The target is a bacterial 4-hydroxy-tetrahydrodipicolinate synthase: MGKEIRGIIPAVVTPFTQDERVDEGAFRKVLQIMIDQGVHGLFPVGTGGEFFALTREEKERLMALAVEAAAGRVFVMPNVGAITTAESVALARHAEAVGSDAVSVVTPFFLKPSQEELLEHYRAICAAVKIPVLAYNIPERTGGVALSVATVSRLAREVPNFAGIKDSTGDLANAAELVQACPPGFRVFMGRDTLIYGALLHGCVGAVAATANVAPSLAVGIYGAVEAGDLSKARELQARLAPVRKLFGVGSHPAGIKEAMVQLGMLDGGRCRRPTLPLTPAQTDEVRKILREVGLL

The starting design is an 81-residue minibinder: GRLYTDRELRKAQYAFARENLSPEQRPLFAQALAYGPGRIEQDALRKLLPTLTGEQRRRFDEFMRTRAEKLEHNRRIREAQ

Folding the sequences together gives this model.
């Protein structure tokens, strides 16, 4: 029986060494800091994890490390989406085999499948595993490829382990529509950090958030305040979290997030894989300014 | 004198939690110290303190005292410059 799939889930970064190798020790350290700060789950190998810059073997290894680090204390939901159905199935099977509690599947990118093609893609992936499968819409990053609400609703009704969606459209009305159109128990996660409070009020079950790498206690606090019915506290915490999103504008995401984590002592280095360049000194100063502004420094 | 860097202070915070607090205590500690002082942070501290054993409380008090001294040291250096 898997852990309850809800709450605050950092879109965990993938640390790299200076020569761009995956830094497994740094990854374990980051995960322990997140768990110690009260996150409800871990979302490795997503956009913030630079999945598009990783080999299949690296993705598979990171999934195993996340499960090991969680040690049963928080749920683990890696991204297993790839361009082809066969590769997504292979990643999903591996994620299940190493003990993930669920998987998330970003829509194919580069090519533009139809809704019918997406439906069959998700059916095949769901058929390959027994654990919950969640969709992952992030059309800003996929050139507009997203499951429509109608396609999501159809999958949710027809496919028993199609269990939810991470909605990164940035459109609260879309998240609300997903909640209303899908059966009871279908899980909608907000993927936009500035909308966590509002999404929870509309029936989303949590958030998958890149800023939760930087400010996990603040994001967890929003969730806890809504659970307790203290909506003024939840709104105050959301207002505190909102400016942390400015980090997305420093270099190419996730460079600003990783540099913030360096300045907060969570990472020793914030290297991304090229073509994402290292931050300039002016950009590292901008990260510091943002962190001071929000009260984290 | 030199300043204690923010990284040094944060690393000490993470290490203290890992080495001295239970998994259940760690989120409360993080909430109490992650951001500037306020009602929310004070509430987390109020919830944390009764859960500490005598040994944990002694180590916590020492950690907090040392942290406060480092922050005051930094403040004095910045004002002198």
């Amino acid at each position: 029986m898997g852990k309850e799939i809800r709450g605050i889930i950092p879109a965990v970064v993938t640390p790299f060494t200076q020569d761009e190798r995956v830094d497994e020790g740094a990854f374990r350290k980051v995960l322990q800091i997140m768990i110690d700060q009260g996150v409800h789950g871990l979302f490795p190998v997503g956009t913030g994890g630079e999945f598009f810059a990783l080999t299949r073997e690296e993705k598979e290894r990171l999934m195993a490390l996340a499960v090991e680090a969680a040690a049963g204390r928080v749920f683990v939901m890696p991204n297993v989406g790839a361009i082809t159905t066969a590769e997504s199935v292979a990643l999903a099977r591996h994620a299940e085999a190493v003990g993930s509690d669920a998987v998330s599947v970003v829509t194919p990118f580069f090519l533009k499948p139809s809704q019918e093609e997406l439906l069959e893609h998700y059916r095949a992936i769901c058929a390959a595993v027994k654990i919950p499968v969640l969709a992952y819409n992030i059309p800003e990053r996929t050139g507009g490829v997203a499951l429509s609400v109608a396609t999501v609703s159809r999958l949710a009704r027809e496919v028993p382990n199609f269990a939810g969606i991470k909605d990164s459209t940035g459109d609260l009305a879309n998240a609300a529509e997903l909640v209303q159109a899908c059966p009871p128990g279908f899980r909608v996660f907000m993927g936009r950090d500035t909308l966590i409070y509002g999404a929870l009020l509309h029936g989303c079950v949590g958030a998958v958030a890149a800023t939760a790498n930087v400010a996990p206690s603040l994001a967890v606090g929003i969730y806890g305040a809504v659970e307790a019915g203290d909506l003024s506290k939840a709104r105050e915490l959301q207002a505190r979290l909102a400016p942390v999103r400015k980090l997305f504008g420093v270099g190419s995401h996730p460079a600003g997030i990783k540099e913030a984590m360096v300045q907060l002592g969570m990472l020793d280095g914030g290297r991304c894989r090229r073509p994402t360049l290292p931050l300039t000194p002016a950009q590292t100063d901008e990260v510091r300014k943002i962190l001071r502004e929000v009260g984290l420094l | 004198g030199r300043l204690y860097t923010d990284r040094e202070l944060r690393k000490a915070q993470y290490a203290f939690a890992r080495e001295n607090l239970s998994p259940e205590q760690r989120p409360l500690f993080a909430q109490a110290l992650a951001y500037g002082p306020g009602r929310i942070e004070q509430d987390a501290l109020r919830k944390l303190l009764p859960t500490l054993t005598g040994e944990q409380r002694r180590r916590f008090d020492e950690f907090m005292r040392t942290r406060a001294e480092k922050l005051e040291h930094n403040r004095r250096i910045r004002e002198a410059q």

The site is built from helices and loops. On the target, the nonpolar I33, L218, L237, L264, M266, L296 and L297 lie among the acidic D36 and D268 and the basic K233, R240 and R292. The binder meets them chiefly with its first three helices and a connecting loop. All structures and outcomes here are computed from models of the interface, not measured.

## Mutant 1: K11L, R26Y, P27I

In binder helix 1, K11 forms a salt bridge with target D268. In helix 2, R26 pairs with target D36, and P27 rests against target Q37 and G38. If K11L, R26Y and P27I are made, binding is predicted to be far poorer. The mutant cannot be placed reliably on the target. Removing positive charge opposite the aspartates may be responsible, but the mutations cannot be judged separately here.

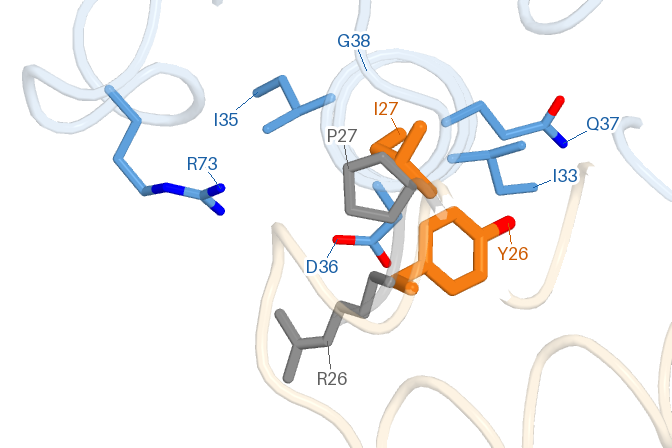
P27I and R26Y, overlaid on the earlier pose, with old side chains gray, new ones orange, and target residues including D36, Q37 and G38 blue. Each close-up shows one of several predicted models, with close polar atoms joined by dashes; the text follows the consensus of the predictions, so the two can differ.

## Mutant 2: D6N

Binder D6, in helix 1, lies against target L297. The predicted effect of D6N on affinity is detrimental. Asparagine keeps that contact, and binder R39 gains a salt bridge to target D230, but binder Y14 loses its hydrogen bond to the target L264 backbone and its contact with target G265. Neutralizing the side chain may subtly shift how helix 1 sits.

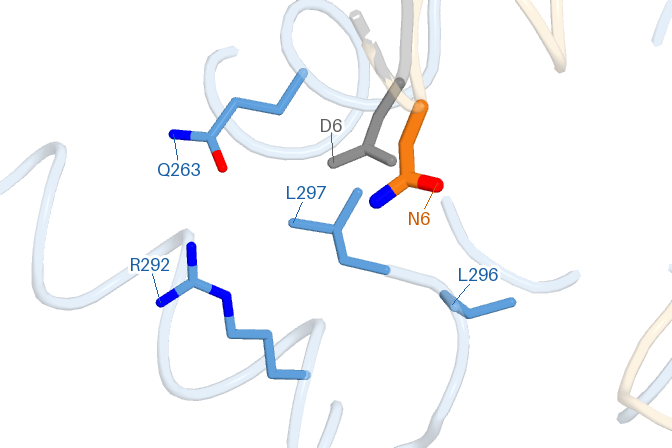
D6N beside target Q263, R292, L296 and L297.

## Mutant 3: D6E, R7K, R10I

Along helix 1, binder D6 touches target L297, while R7 pairs with target D268 and hydrogen-bonds to the target backbone at V262 and L267. Binder R10 lies against target L264 and bonds to the target L296 backbone. With D6E, R7K and R10I, the binder is modelled to bind more weakly than the running best.

E6 gains a salt bridge to target R292. However, K7 keeps only the bond to target V262 among its polar contacts, I10 retains only packing, and binder Y14 again loses its backbone bond. Arginine can donate hydrogen bonds in several directions, which probably suits this exposed backbone better than either replacement.

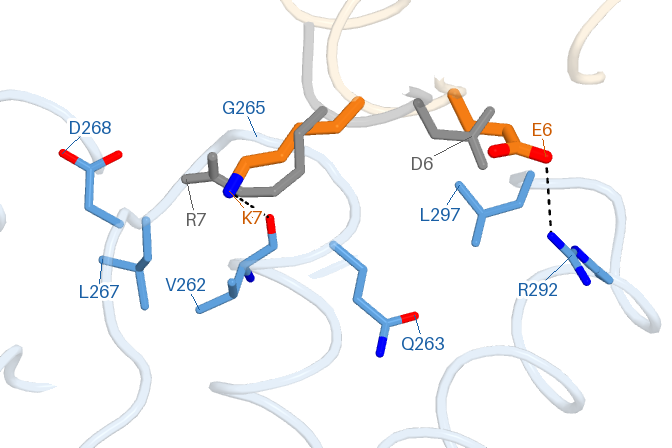
R7K and D6E with target V262, L267, D268, R292 and L297.

## Mutant 4: R10E

This mutation reverses the charge of binder R10, which contacts target L264 and L296. Predicted binding after R10E is greatly reduced, and no dependable pose emerges. Glutamate cannot donate a hydrogen bond to a backbone carbonyl, and its charge may be repelled there.

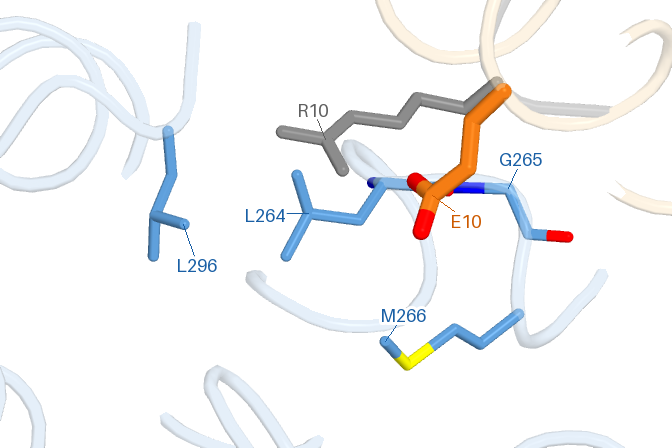
R10E, overlaid on the earlier pose, near target L264, G265, M266 and L296.

## Mutant 5: R7K, K11E, R26Y

Binder R7 and K11 both pair with target D268, and binder R26 with target D36. If R7K, K11E and R26Y are made, binding is expected to be much poorer. The placement is too uncertain to show new contacts. E11 would face a like charge, although either accompanying mutation could also account for the loss.

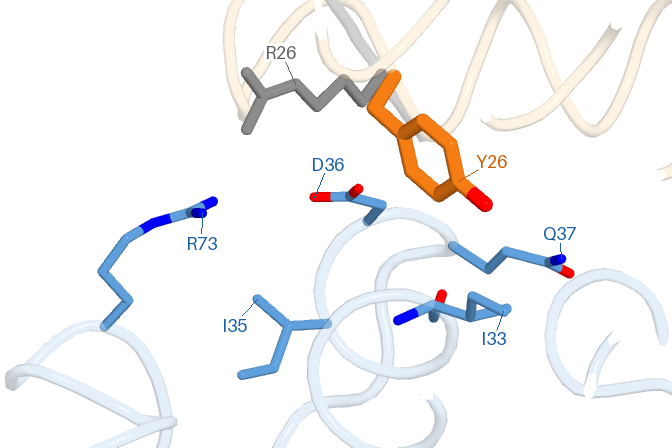
R26Y of the triple mutant, overlaid on the earlier pose, near target D36, Q37 and R73.

## Mutant 6: R26Y

Here the only change is to binder R26, which pairs with target D36 but also lies near the positive target R73. The computed effect of R26Y on affinity is strongly detrimental, again leaving no trustworthy pose. This mutation alone could therefore explain mutants 1 and 5. The salt bridge apparently matters more than relief from the nearby like charge.

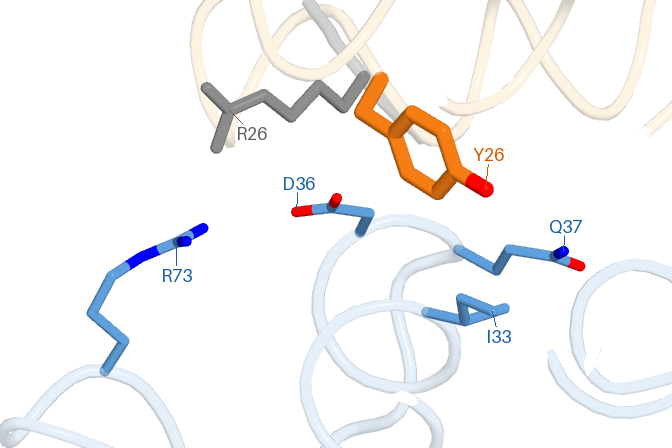
R26Y alone, overlaid on the earlier pose, near target I33, D36, Q37 and R73.

## Mutant 7: E41M

In helix 3, binder E41 forms a salt bridge with target R240. The E41M mutant is predicted to bind more weakly than the running best. Methionine finds no lasting partner; elsewhere, binder Y35 gains contact with target L237 and binder P23 leaves target R73. The likely cost is a charge pair given up with no local packing in return.

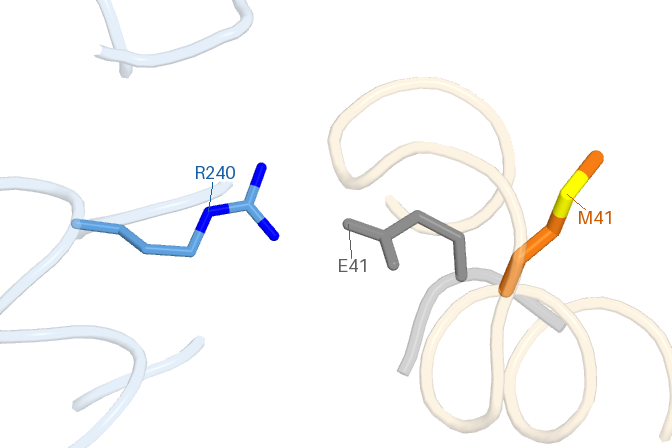
E41M opposite target R240.

## Mutant 8: Q31F

Binder Q31, in helix 2, only grazes target S217 and V220. Predicted binding after Q31F is improved. The phenyl ring settles against target S217, K233 and L237, probably burying nonpolar surface that glutamine leaves unused. This mutant becomes the running best.

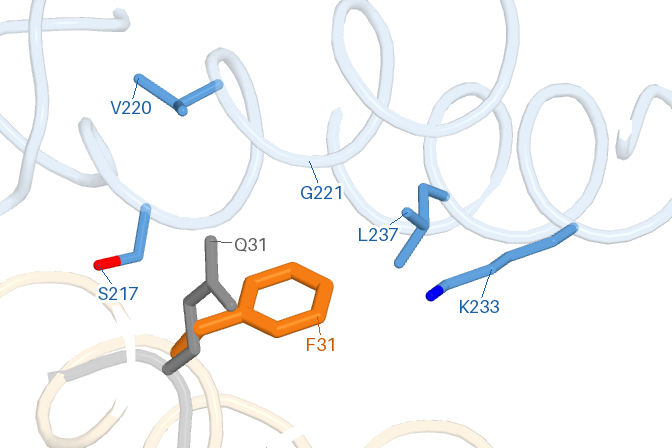
Q31F among target S217, V220, K233 and L237.

## Mutant 9: F31V

Binder F31 now contacts target S217, K233 and L237. If F31V is made, binding is predicted to be far poorer, and the model settles on no reliable arrangement. Hydrophobicity alone seems insufficient: valine probably lacks the ring's reach, and its branched shape is less suited to a helix.

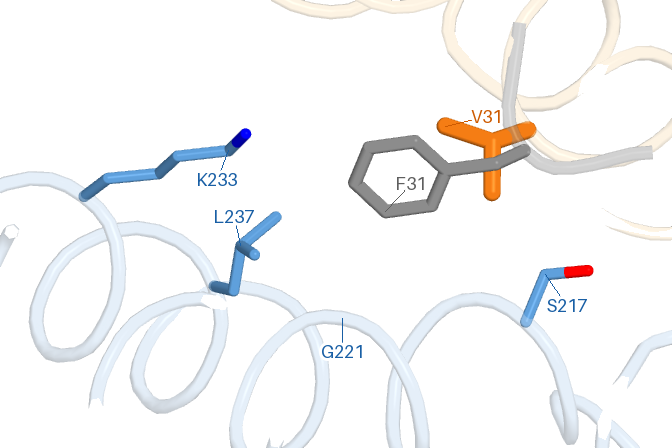
F31V, overlaid on the earlier pose, near target S217, G221, K233 and L237.

## Mutant 10: D43L

Binder D43, in helix 3, pairs with target K233 in the running best. The expected effect of D43L on affinity is severely detrimental. Leucine makes no stable contact, and the distant binder R7 loses packing against target V262 and Q263. An acidic side chain may help orient helix 3 against this basic part of the site.

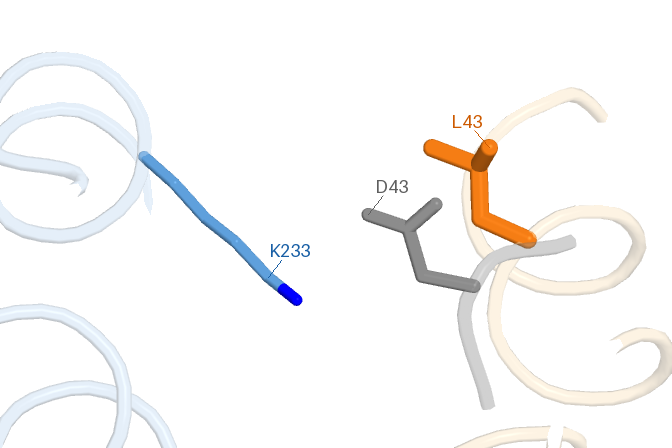
D43L opposite target K233.

## Mutant 11: R39P

Binder R39, early in helix 3, brushes target E236. The R39P mutant is computed to bind more weakly than the running best. Proline has no persistent contact with the target. Weaker electrostatic attraction or a constrained backbone could contribute, but the contacts offer little explanation.

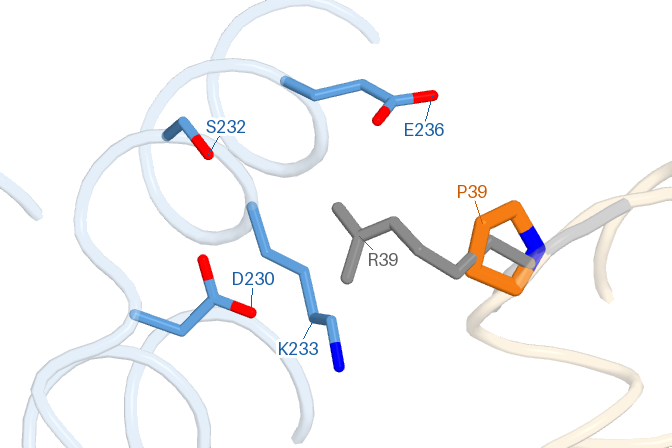
R39P near target D230, S232, K233 and E236.

## Mutant 12: A34R

Binder A34, in the loop after helix 2, lightly touches target S217, G295 and L296. Modelled binding after A34R is reduced. Arginine also reaches toward target Q37, V214 and L264, yet engages none firmly. It may be bringing bulk and charge into a space with no acidic partner.

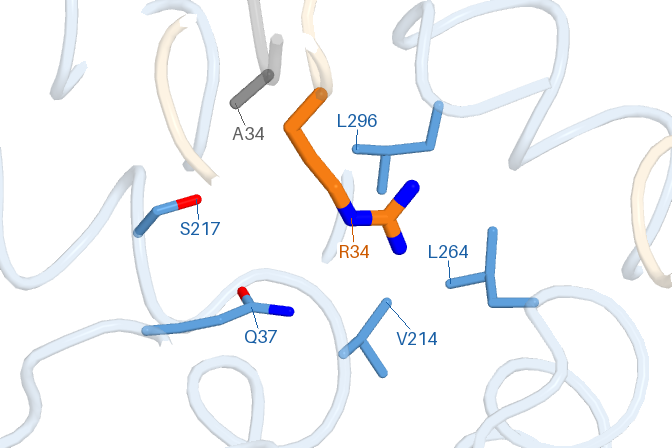
A34R among target Q37, V214, S217, L264 and L296.

## Mutant 13: A32G

Binder A32 sits in helix 2 without a regular target partner. If A32G is made, binding is predicted to be better. Glycine has no partner either, so the contacts do not explain the gain; extra backbone freedom beside binder F31 is one possibility. A32G joins Q31F in the running best.

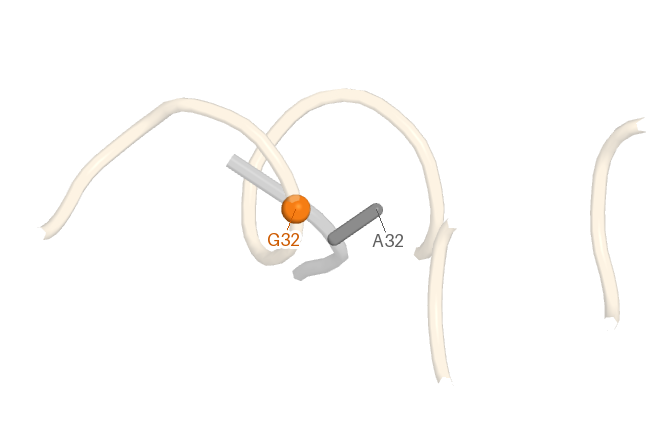
A32G, with no target residue close enough to draw.

## Mutant 14: Y4P, K11Q, L33V

Binder Y4, in the loop before helix 1, and L33, in helix 2, make no sustained target contact. Binder K11 touches target G265 and pairs with target D268. Predicted binding after Y4P, K11Q and L33V is improved.

Q11 stays against target G265 but gives up the salt bridge. Binder R78 gains a hydrogen bond to the target L297 backbone, while binder R7 loses packing against target V262 and Q263. The charge at position 11 appears dispensable in this setting, though no single mutation can take the credit. All three are carried forward.

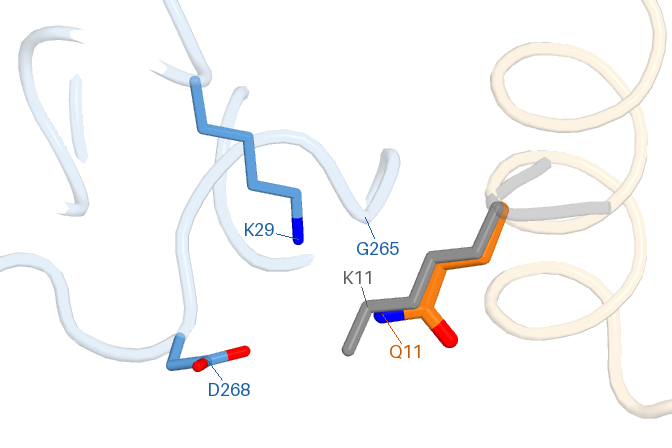
K11Q near target K29, G265 and D268.

## Mutant 15: R7A, R18K, I40L

In helix 1, binder R7 holds target D268 and the neighboring backbone, while R18 hydrogen-bonds to target Q32 and pairs with target D36. Binder I40, in helix 3, lies against target K233, E236 and L237. With R7A, R18K and I40L, the binder is expected to bind more weakly than the running best.

L40 keeps the same partners, but A7 scarcely reaches the target, K18 has no steady contact, and binder R78 loses its backbone bond. The arginine replacements are the likelier cause, although neither is tested alone.

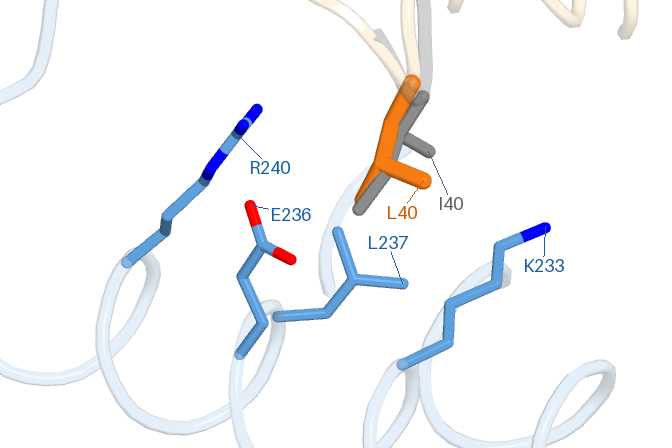
I40L against target K233, E236, L237 and R240.

## Mutant 16: R26M

Binder R26 both rests against target D36 and pairs with its charge. The predicted effect of R26M on affinity is strongly detrimental. Methionine preserves the packing without the salt bridge, and binder R78 loses its bond to target L297. Together with R26Y, this suggests that the position needs positive charge and that bulk is no substitute.

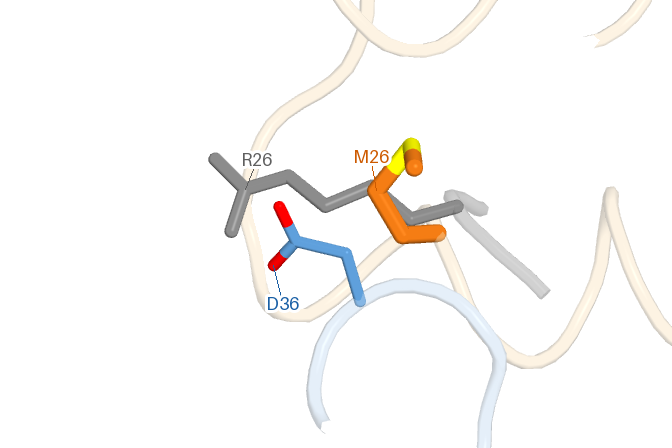
R26M beside target D36.

## The final design and what the target favors

The best design is mutant 14, which carries Y4P, K11Q, Q31F, A32G and L33V. Its interface is modelled with confidence, and it is predicted to bind far better than the start.

Its sequence is: GRLPTDRELRQAQYAFARENLSPEQRPLFAFGVAYGPGRIEQDALRKLLPTLTGEQRRRFDEFMRTRAEKLEHNRRIREAQ

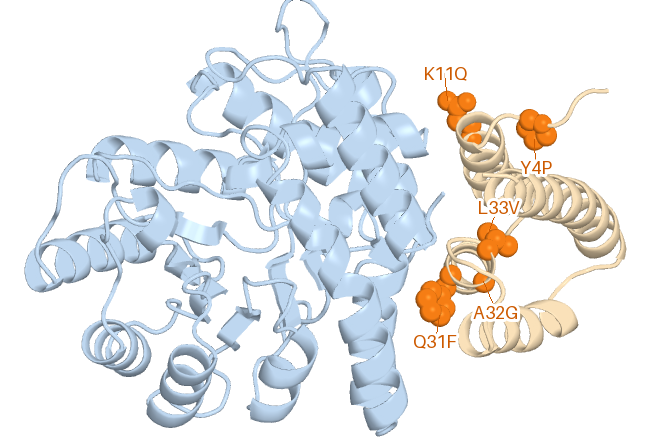
The final complex, with the target pale blue, the binder pale orange, and side chains that differ from the start as orange spheres.

The predictions favor arginines along binder helix 1: R7 for target D268 and the adjacent backbone, R10 for the target L296 backbone, and R18 for target Q32 and D36. Only R10 among these is tested alone. Elsewhere they favor matched charges, with binder R26 facing target D36, and binder E41 and D43 near target R240 and K233.

For packing, they favor a large aromatic side chain at binder position 31, which ends up against target S217, L218 and L237. Binder Y14 and Y35, neither of them mutated, combine nonpolar contact with hydrogen bonds to the target backbone, and binder I40 adds packing on target L237. Small residues are preferred at binder positions 32 and 34, and aspartate over asparagine at 6.

The changes to avoid in the binder are neutral replacements for R26, hydrophobic ones for E41 or D43, an acid at position 10, a short side chain at 31, arginine at 34 and proline at 39.